# Fitting a nanobody to a Rad51-like protein

How can a binder cover exposed hydrophobic side chains while also accommodating the charges around them? That is the problem posed by this site on a DNA recombination and repair protein Rad51-like C-terminal domain-containing protein from Nitrososphaerota. Nothing here was measured in an experiment: the structures and the effects on binding are all computed predictions.

Target sequence: MMMRASKLLLLRRPMTTGIAELDGLIGGLRPGALHIFYGDRSITDLVLYRLLVEASRRGEAAYLNNTDYYGEKTLIDATTLSTISKTAGVEPFKVLSAIYCTAAFNARRQISAAYRLAEAVRSSGRVRLIAVHNASAFLDVEGGEASPALVKSISILMEAAFEALAPLVVTAASAAASPGQPAAMPRLPSQLLHRASVMVFFRSEGRGTGGQASQTCLAPSPPVGGLG

Starting nanobody (VHH): QVQLQESGGGLVQAGGSLRLSCAASGTIDNVRAMGWYRQAPGKEREFVAAILQLNFLFYADSVKGRFTISRDNAKNTVYLQMNSLKPEDTAVYYCAVVVLDEYDDEYYDYWGQGTQVTVSS

Modelled complex:
């Protein structure tokens, strides 16, 4: 494949989130790495939409929506995306044109959606962000088979992310936190937590969607495990 | 280098239906999205519906359940079936396509001239 040197250099640099406070916290999105954004869904949804807008400035995005409720109504919310796009100075139709969308309504469909999305990523050669929205959707409703399905689905997408040098961002709910001050953990299988380069917890301070972000783990724990 | 030809607009009573068509021709090898915007008098142009890669469909909240977007890939034509029309749907409807130019790695959007839809009470 013939590619300009300037494009190769862009693929190796962290991608801006388009959110100055988040960029200051994590240094941008790391190519080929897993990022977990979790906590208050009203905040993580808006963050994810902003990432889709930012990805559309440099190339394409791949997006998997996970919902246990209602199909296309929980897919990309066109009204919210349009508002964020206009605020960022990008035409919403151009953002939408740069997205490969898939959706899953149960854990088995999650795996097939991940395969389909990974194929689109490989075929495109232009994907600069892979996003998995609401990854924990099926864990509480489908019993023990949902956890292996999610691990498989994310593994498929991590492989595609590594090959494309694209960041992979997964949003999830938080597990119940103890009252007081302990950092909440993502509602995700531990195998995925060990593979994340970045985890960011998003918490509302009672101001609606403008909540506070905090980083739970910046140091790349995976794959640094074991004795160095 | 894309030419868009729209048709299907007109006058219809509230509760009625119309089907808009938009045929794309020219340099259309890498069409990334096809869709519809509308603009009512004195208002900003607003998104209505689009077909994206992998044939995913997106609708503005104001038209969900009433409008259906579809395409005929063989004819490079996008359709907007508009049912249960309301006076608020009165607008000029614009077809739009986005094409990726492989040589400069840039996205280009092309717009039709618009077709008037008028919904009377």
């Amino acid at each position: 494949m013939m590619m300009r040197a300037s494009k190769l250099l862009l693929l190796r640099r962290p991608m801006t989130t388009g959110i100055a406070e988040l960029d200051g916290l994590i240094g941008g999105l790391r190519p080929g790495a897993l990022h977990i954004f979790y906590g208050d869904r009203s905040i993580t949804d808006l963050v994810l939409y902003r990432l889709l807008v930012e990805a559309s400035r440099r190339g394409e995005a791949a997006y998997l929506n996970n919902t246990d409720y209602y199909g296309e109504k929980t897919l990309i919310d066109a009204t919210t995306l349009s508002t964020i796009s206009k605020t960022a100075g990008v035409e919403p139709f151009k953002v939408l044109s740069a997205i490969y969308c898939t959706a899953a309504f149960n854990a088995r469909r999650q795996i097939s959606a991940a395969y389909r999305l990974a194929e689109a990523v490989r075929s495109s050669g232009r994907v600069r962000l892979i996003a998995v929205h609401n990854a924990s959707a099926f864990l509480d409703v489908e019993g023990g088979e949902a956890s292996p399905a999610l691990v498989k689905s994310i593994s498929i997408l991590m492989e595609a992310a590594f090959e494309a040098l694209a960041p992979l961002v997964v949003t999830a709910a938080s597990a119940a936190a103890s009252p007081g001050q302990p950092a909440a953990m993502p509602r995700l299988p531990s195998q995925l937590l060990h593979r994340a380069s970045v985890m960011v917890f998003f918490r509302s301070e009672g101001r609606g969607t403008g909540g506070q972000a905090s980083q739970t783990c910046l140091a790349p724990s995976p794959p640094v495990g074991g004795l160095g | 280098q894309v030419q868009l030809q729209e048709s299907g607009g007109g006058l219809v009573q509230a509760g009625g239906s119309l089907r808009l068509s938009c045929a794309a021709s020219g340099t259309i090898d890498n069409v990334r999205a096809m869709g519809w915007y509308r603009q009512a008098p004195g208002k900003e142009r607003e998104f209505v519906a689009a077909i994206l890669q992998l044939n995913f469909l997106f609708y503005a909240d104001s038209v969900k359940g009433r409008f259906t977007i579809s395409r005929d890939n063989a004819k490079n034509t996008v359709y907007l079936q508009m049912n249960s029309l309301k006076p608020e749907d009165t607008a000029v409807y614009y077809c739009a396509v986005v094409v990726l130019d492989e040589y400069d790695d840039e996205y280009y959007d092309y717009w039709g001239q618009g077709t008037q839809v008028t919904v009377s009470s």

Numbering runs sequentially along each chain, without an antibody scheme. The target presents F93, L96 and S97 on a helix and Y100, C101 and T102 on a strand, with charged E60 and R126 nearby. Each round changes the working design, meaning the best nanobody so far, and is compared with it.

## Round 1: L54→F

What happens when L54 in CDR2 becomes phenylalanine?

Predicted affinity decreases, and leucine stays. L54 rests against target Y100 and A120, and its backbone forms a hydrogen bond with target R116. The variant has no reliable modelled pose, so it is only an inference that a rigid ring fits here less well than a branched chain.

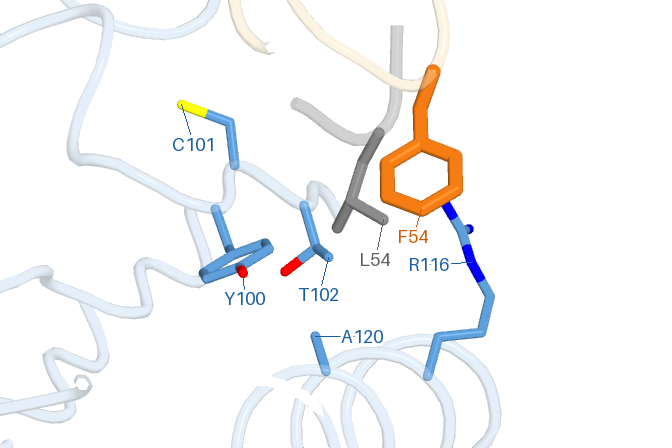
L54→F, with the old side chain in gray, the new one in orange, and target residues including Y100, R116 and A120 in blue. These views use one predicted model apiece and draw its polar contacts as dashes; the description keeps to bonds found in a majority of the models.

## Round 2: L52→S

How does serine fare in place of L52 in CDR2?

The design ranks far lower and is set aside. L52 meets target L96, a pairing that shields both leucines from water. The serine variant cannot be placed with confidence, but a short polar side chain would probably leave that hydrophobic surface poorly covered.

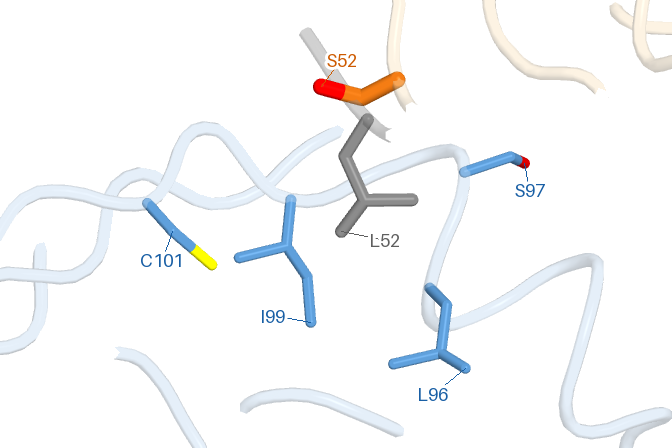
L52→S beside target L96, S97, I99 and C101.

## Round 3: L52→G and F58→I

What if CDR2 takes glycine at 52 and isoleucine at 58 together?

The pair is predicted to be deleterious, and neither is kept. Both original residues touch target L96, and F58 also reaches target I76. Shrinking them plausibly thins the cover over this patch. No dependable pose is available to divide the blame, and the contacts do not explain why this costs less than L52→S alone.

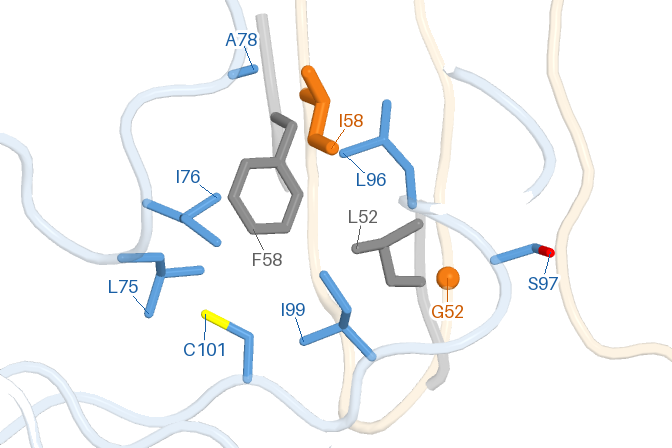
L52→G and F58→I near target I76, A78 and L96.

## Round 4: Y107→L

What does leucine do in place of Y107 in CDR3?

By the model, the nanobody is less likely to bind, so tyrosine remains. Y107 makes a hydrogen bond to target E60, which a leucine side chain cannot supply. The loss of that bond or of the broad aromatic ring may be responsible, though the new contacts are uncertain.

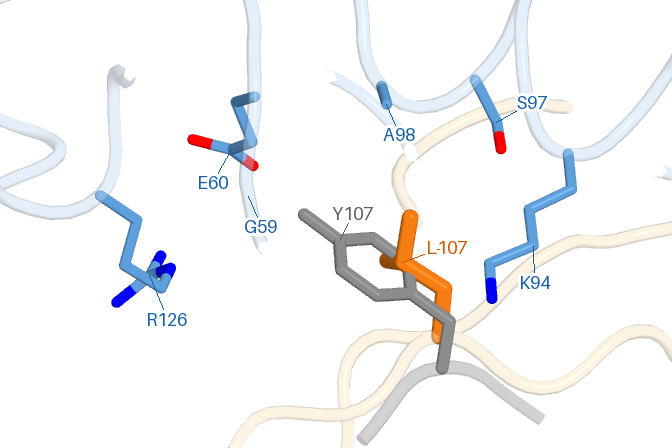
Y107→L with target E60, K94, S97 and A98.

## Round 5: V98→I

How does one more carbon at CDR3 position 98 affect the design?

V98→I ranks lower and is dropped. Valine sits against F93 and S97 on the target helix. Isoleucine has much the same chemistry, which suggests that room is limited, although there is no trustworthy pose to show a clash.

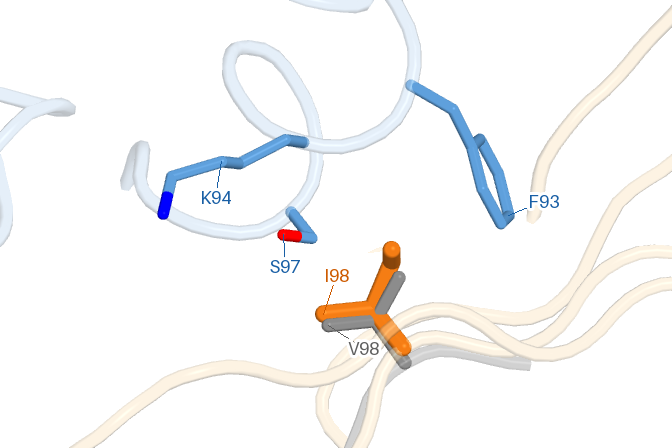
V98→I next to target F93, K94 and S97.

## Round 6: R32→Y and L54→S

What follows from pairing tyrosine at CDR1 position 32 with serine at CDR2 position 54?

Predicted affinity decreases sharply, and both changes are discarded. R32 forms a salt bridge with target E60, hydrogen-bonds to target Y100 and lies against target S97, though it is also near the like charge of target R126. Tyrosine cannot keep the salt bridge, and serine offers little to replace leucine against target Y100 and A120. The variant's placement is unresolved, and either loss could matter.

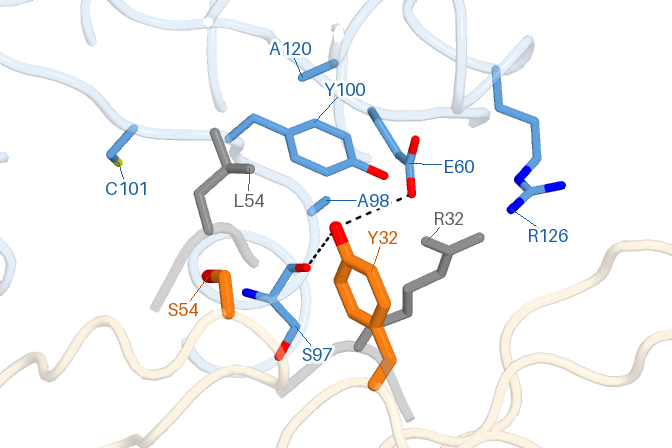
R32→Y and L54→S among target E60, S97, Y100, A120 and R126.

## Round 7: L100→N

How does the design respond to asparagine in place of L100 in CDR3?

This change is predicted to be strongly deleterious and is not adopted. The binder's L100 leans on target R126. Arginine is charged at its tip, but its carbon chain and flat face can pair with nonpolar groups. The shorter, polar asparagine may give up that packing, though its position could not be established.

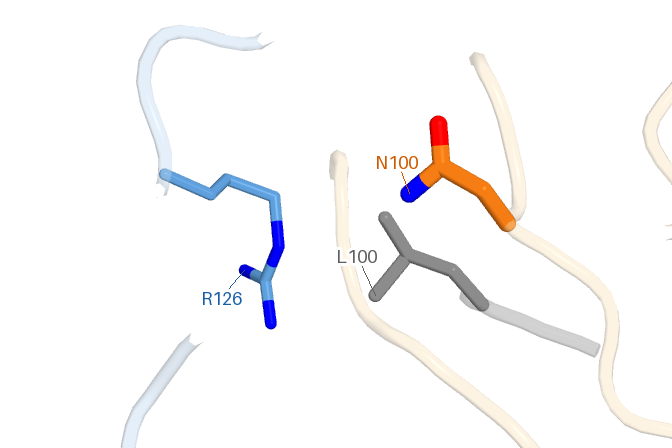
L100→N beside target R126.

## Round 8: L52→M and Y107→D

What comes of methionine at binder position 52 together with aspartate at 107?

The nanobody is much less likely to bind, by the model, and the working design stands. Aspartate would put a negative charge where tyrosine hydrogen-bonds to the negative E60 of the target. Methionine stays hydrophobic but may fit target L96 less snugly than leucine. Without a reliable pose or separate tests, neither explanation can be singled out.

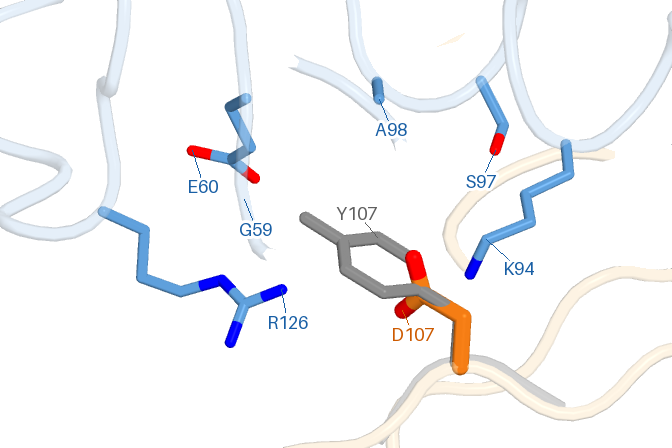
Y107→D near target E60, K94 and R126.

## Round 9: F56→W

What is the effect of a larger aromatic ring at CDR2 position 56?

F56→W ranks far lower, so phenylalanine is retained. F56 lies along the target strand at C101 and T102. The model gives no firm placement for the variant, but tryptophan's fused rings may be too wide for the space that a phenyl ring occupies.

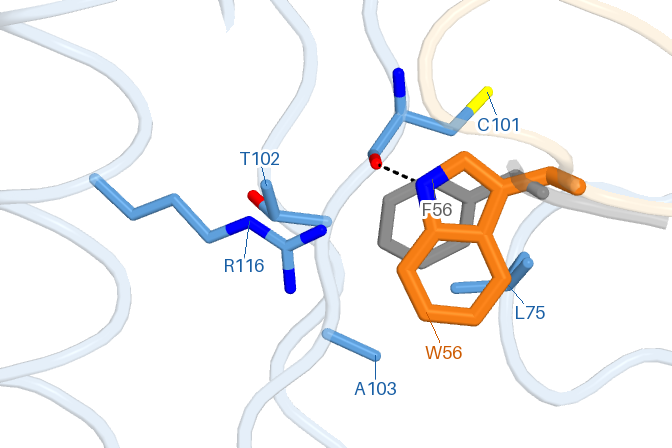
F56→W with target C101, T102 and A103.

## Round 10: M34→V and Y107→W

What happens with valine at CDR1 position 34 and tryptophan at CDR3 position 107?

Predicted affinity increases, and both changes enter the working design. Position 34 only grazes target F93, whether it holds methionine or valine. At 107, tyrosine's hydrogen bond to target E60 gives way to tryptophan packing across target E60, K94, S97 and A98. That broader contact is a plausible source of the gain, but the changes arrive together and V34 may also contribute.

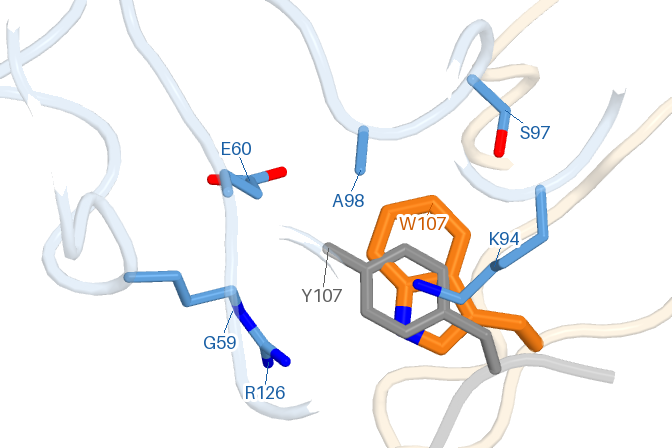
Y107→W with target E60, K94, S97 and A98.

## Round 11: L52→F and V98→L

How do phenylalanine at binder position 52 and leucine at 98 fare together?

They are predicted to be strongly deleterious, and neither is carried forward. L52 touches target L96, while V98 touches target F93 and S97, so both changes add bulk against the same helix. Crowding is a reasonable guess, although no clear pose emerges to show where.

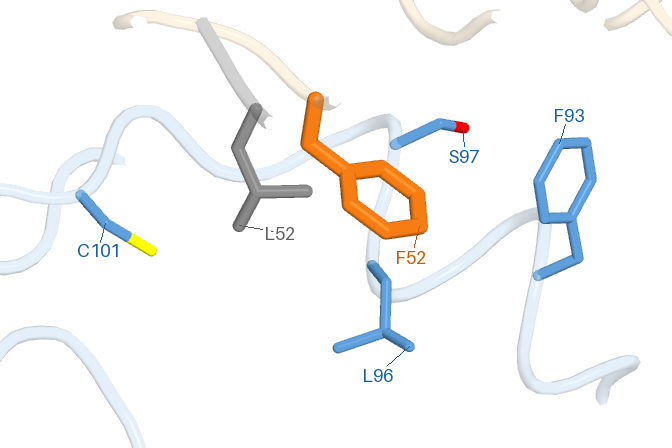
L52→F near target F93, L96, S97 and C101.

## Round 12: W107→L

What does leucine do at binder position 107 now that V34 is present?

The design ranks far lower, and W107 stays. Leucine probably cannot span target E60, K94, S97 and A98 as the flat indole does, though its own contacts are uncertain. It has now ranked below both tyrosine and tryptophan, which suggests that an aromatic surface matters here beyond simple hydrophobicity.

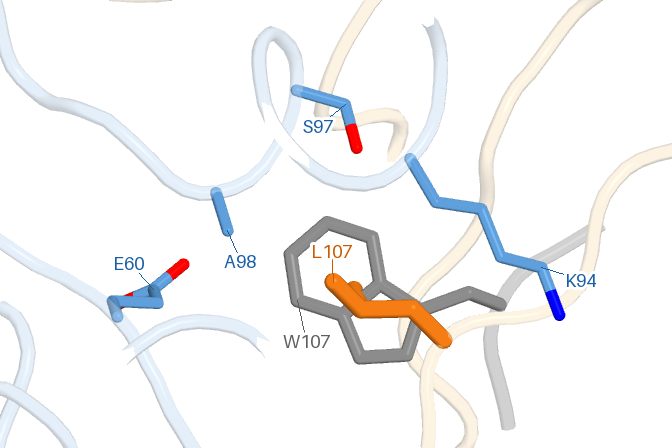
W107→L beside target E60, K94, S97 and A98.

## Round 13: L54→F

How does phenylalanine at binder position 54 behave alongside V34 and W107?

Predicted affinity decreases steeply, and the change is rejected. L54 still contacts target Y100 and A120, with its backbone bonded to target R116. As in round 1, the variant lacks a convincing pose. Losses in both backgrounds point to a local preference for leucine's shape.

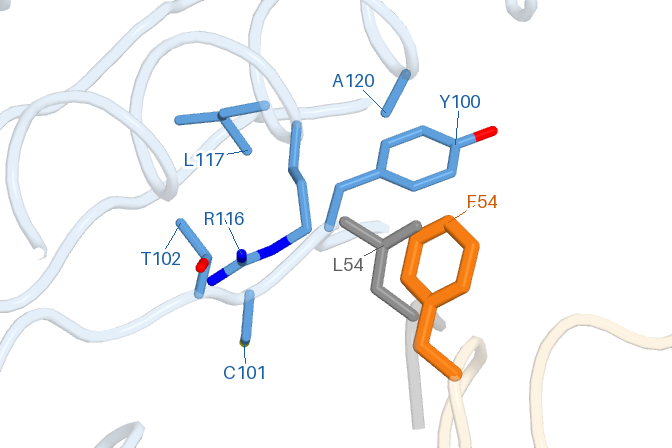
L54→F among target Y100, R116, L117 and A120.

## Round 14: V97→N

What if V97 in CDR3 becomes asparagine?

By the model, this design is far less likely to bind, so valine is kept. V97 only brushes target F93, and the variant cannot be reliably positioned, so the contacts do not explain the size of the loss. Valine may instead support the nanobody's own structure at the base of CDR3.

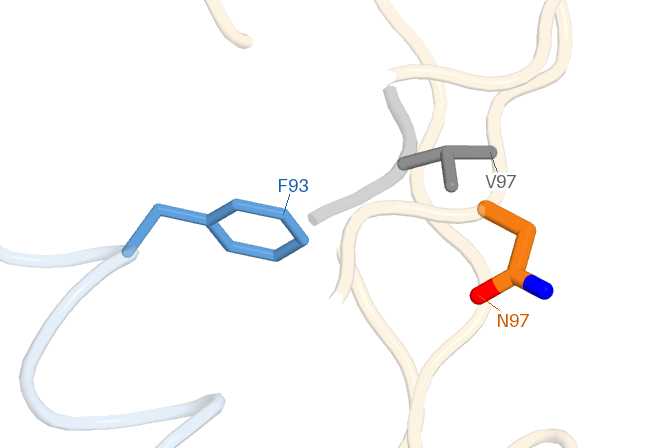
V97→N near target F93.

## Round 15: F56→V

What is the effect of a smaller side chain at CDR2 position 56?

F56→V is predicted to be strongly deleterious, leaving the working design as it is. F56 here covers target C101, T102 and A103, which valine may be too short to reach, though no secure pose confirms this. Together with the tryptophan result, it suggests that the strand suits a side chain of phenylalanine's size and shape.

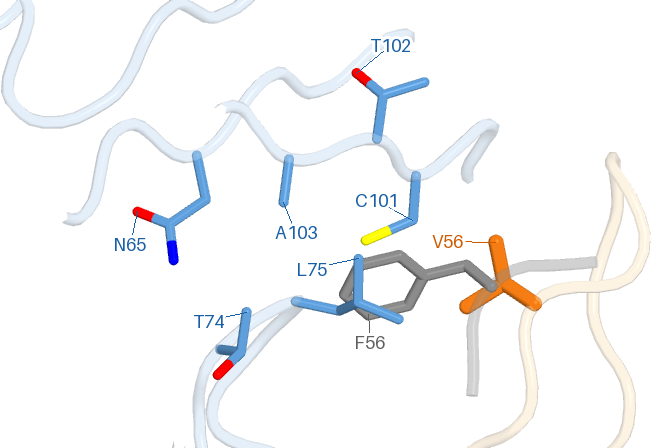
F56→V beside target C101, T102 and A103.

## Round 16: A96→I

How does isoleucine fare in place of A96 in CDR3?

The change is predicted to be beneficial and joins the working design. Both alanine and isoleucine contact target F93, and with isoleucine present, binder F47 and A50 also gain contact with that ring. The larger side chain probably fills spare room and helps a hydrophobic pocket close around target F93.

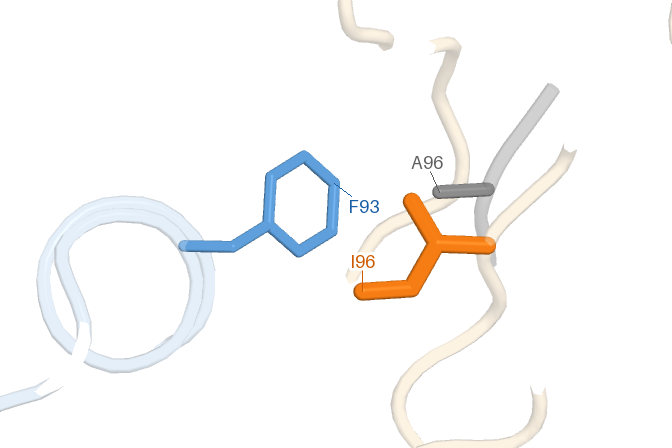
A96→I against target F93.

## Round 17: V98→I

What does isoleucine at binder position 98 do with I96 nearby?

It ranks lower, and valine remains. Isoleucine touches the same target residues as valine, F93 and S97, so the contacts alone do not account for the drop. The result agrees with round 5 and suggests that valine already fills the available space.

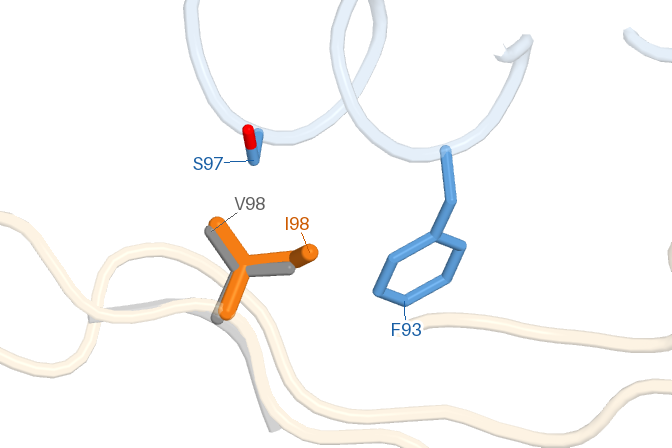
V98→I against target F93 and S97.

## Which design ranks highest?

The best design carries M34→V, A96→I and Y107→W. It ranks far higher than the starting nanobody, and its interface is predicted with moderate confidence.

Final sequence: QVQLQESGGGLVQAGGSLRLSCAASGTIDNVRAVGWYRQAPGKEREFVAAILQLNFLFYADSVKGRFTISRDNAKNTVYLQMNSLKPEDTAVYYCIVVVLDEYDDEWYDYWGQGTQVTVSS

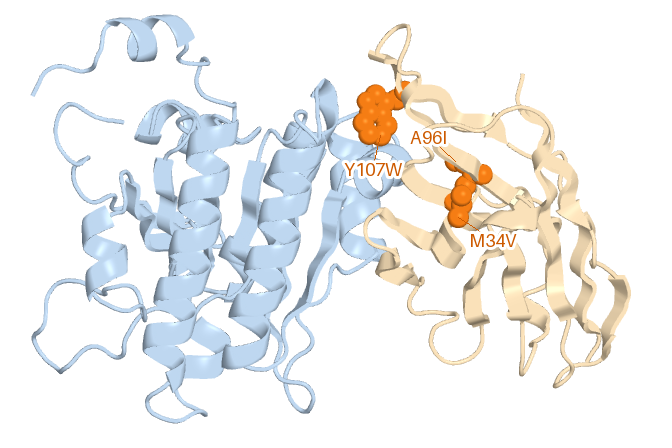
The final complex, with the target in pale blue, the binder in pale orange and the side chains that differ from the start as orange spheres.

## What does this target want from a binder?

The predictions favor a fitted hydrophobic pocket around target F93, formed by binder A33, Y37, F47, A50, I96 and V98. Isoleucine is preferred to alanine at 96, while the smaller valine is preferred at 98. Beside this pocket, binder L52 and F58 cover target L96, binder L54 meets target Y100 and A120, and binder F56 lies on target C101.

At the charged edge, the predictions favor a broad aromatic residue at binder position 107, with tryptophan ranking best in the company of V34, and a nonpolar L100 against target R126. The best design also has salt bridges from binder R32, D61 and D105 to target E60, K73 and R126 respectively, although none was tested alone.

The predictions argue against polar replacements for binder L52, V97 and L100, extra bulk at 54 and 98, a much larger or smaller residue at 56, and leucine at 107. Throughout the site, they favor hydrophobic side chains matched in size and shape to the space available.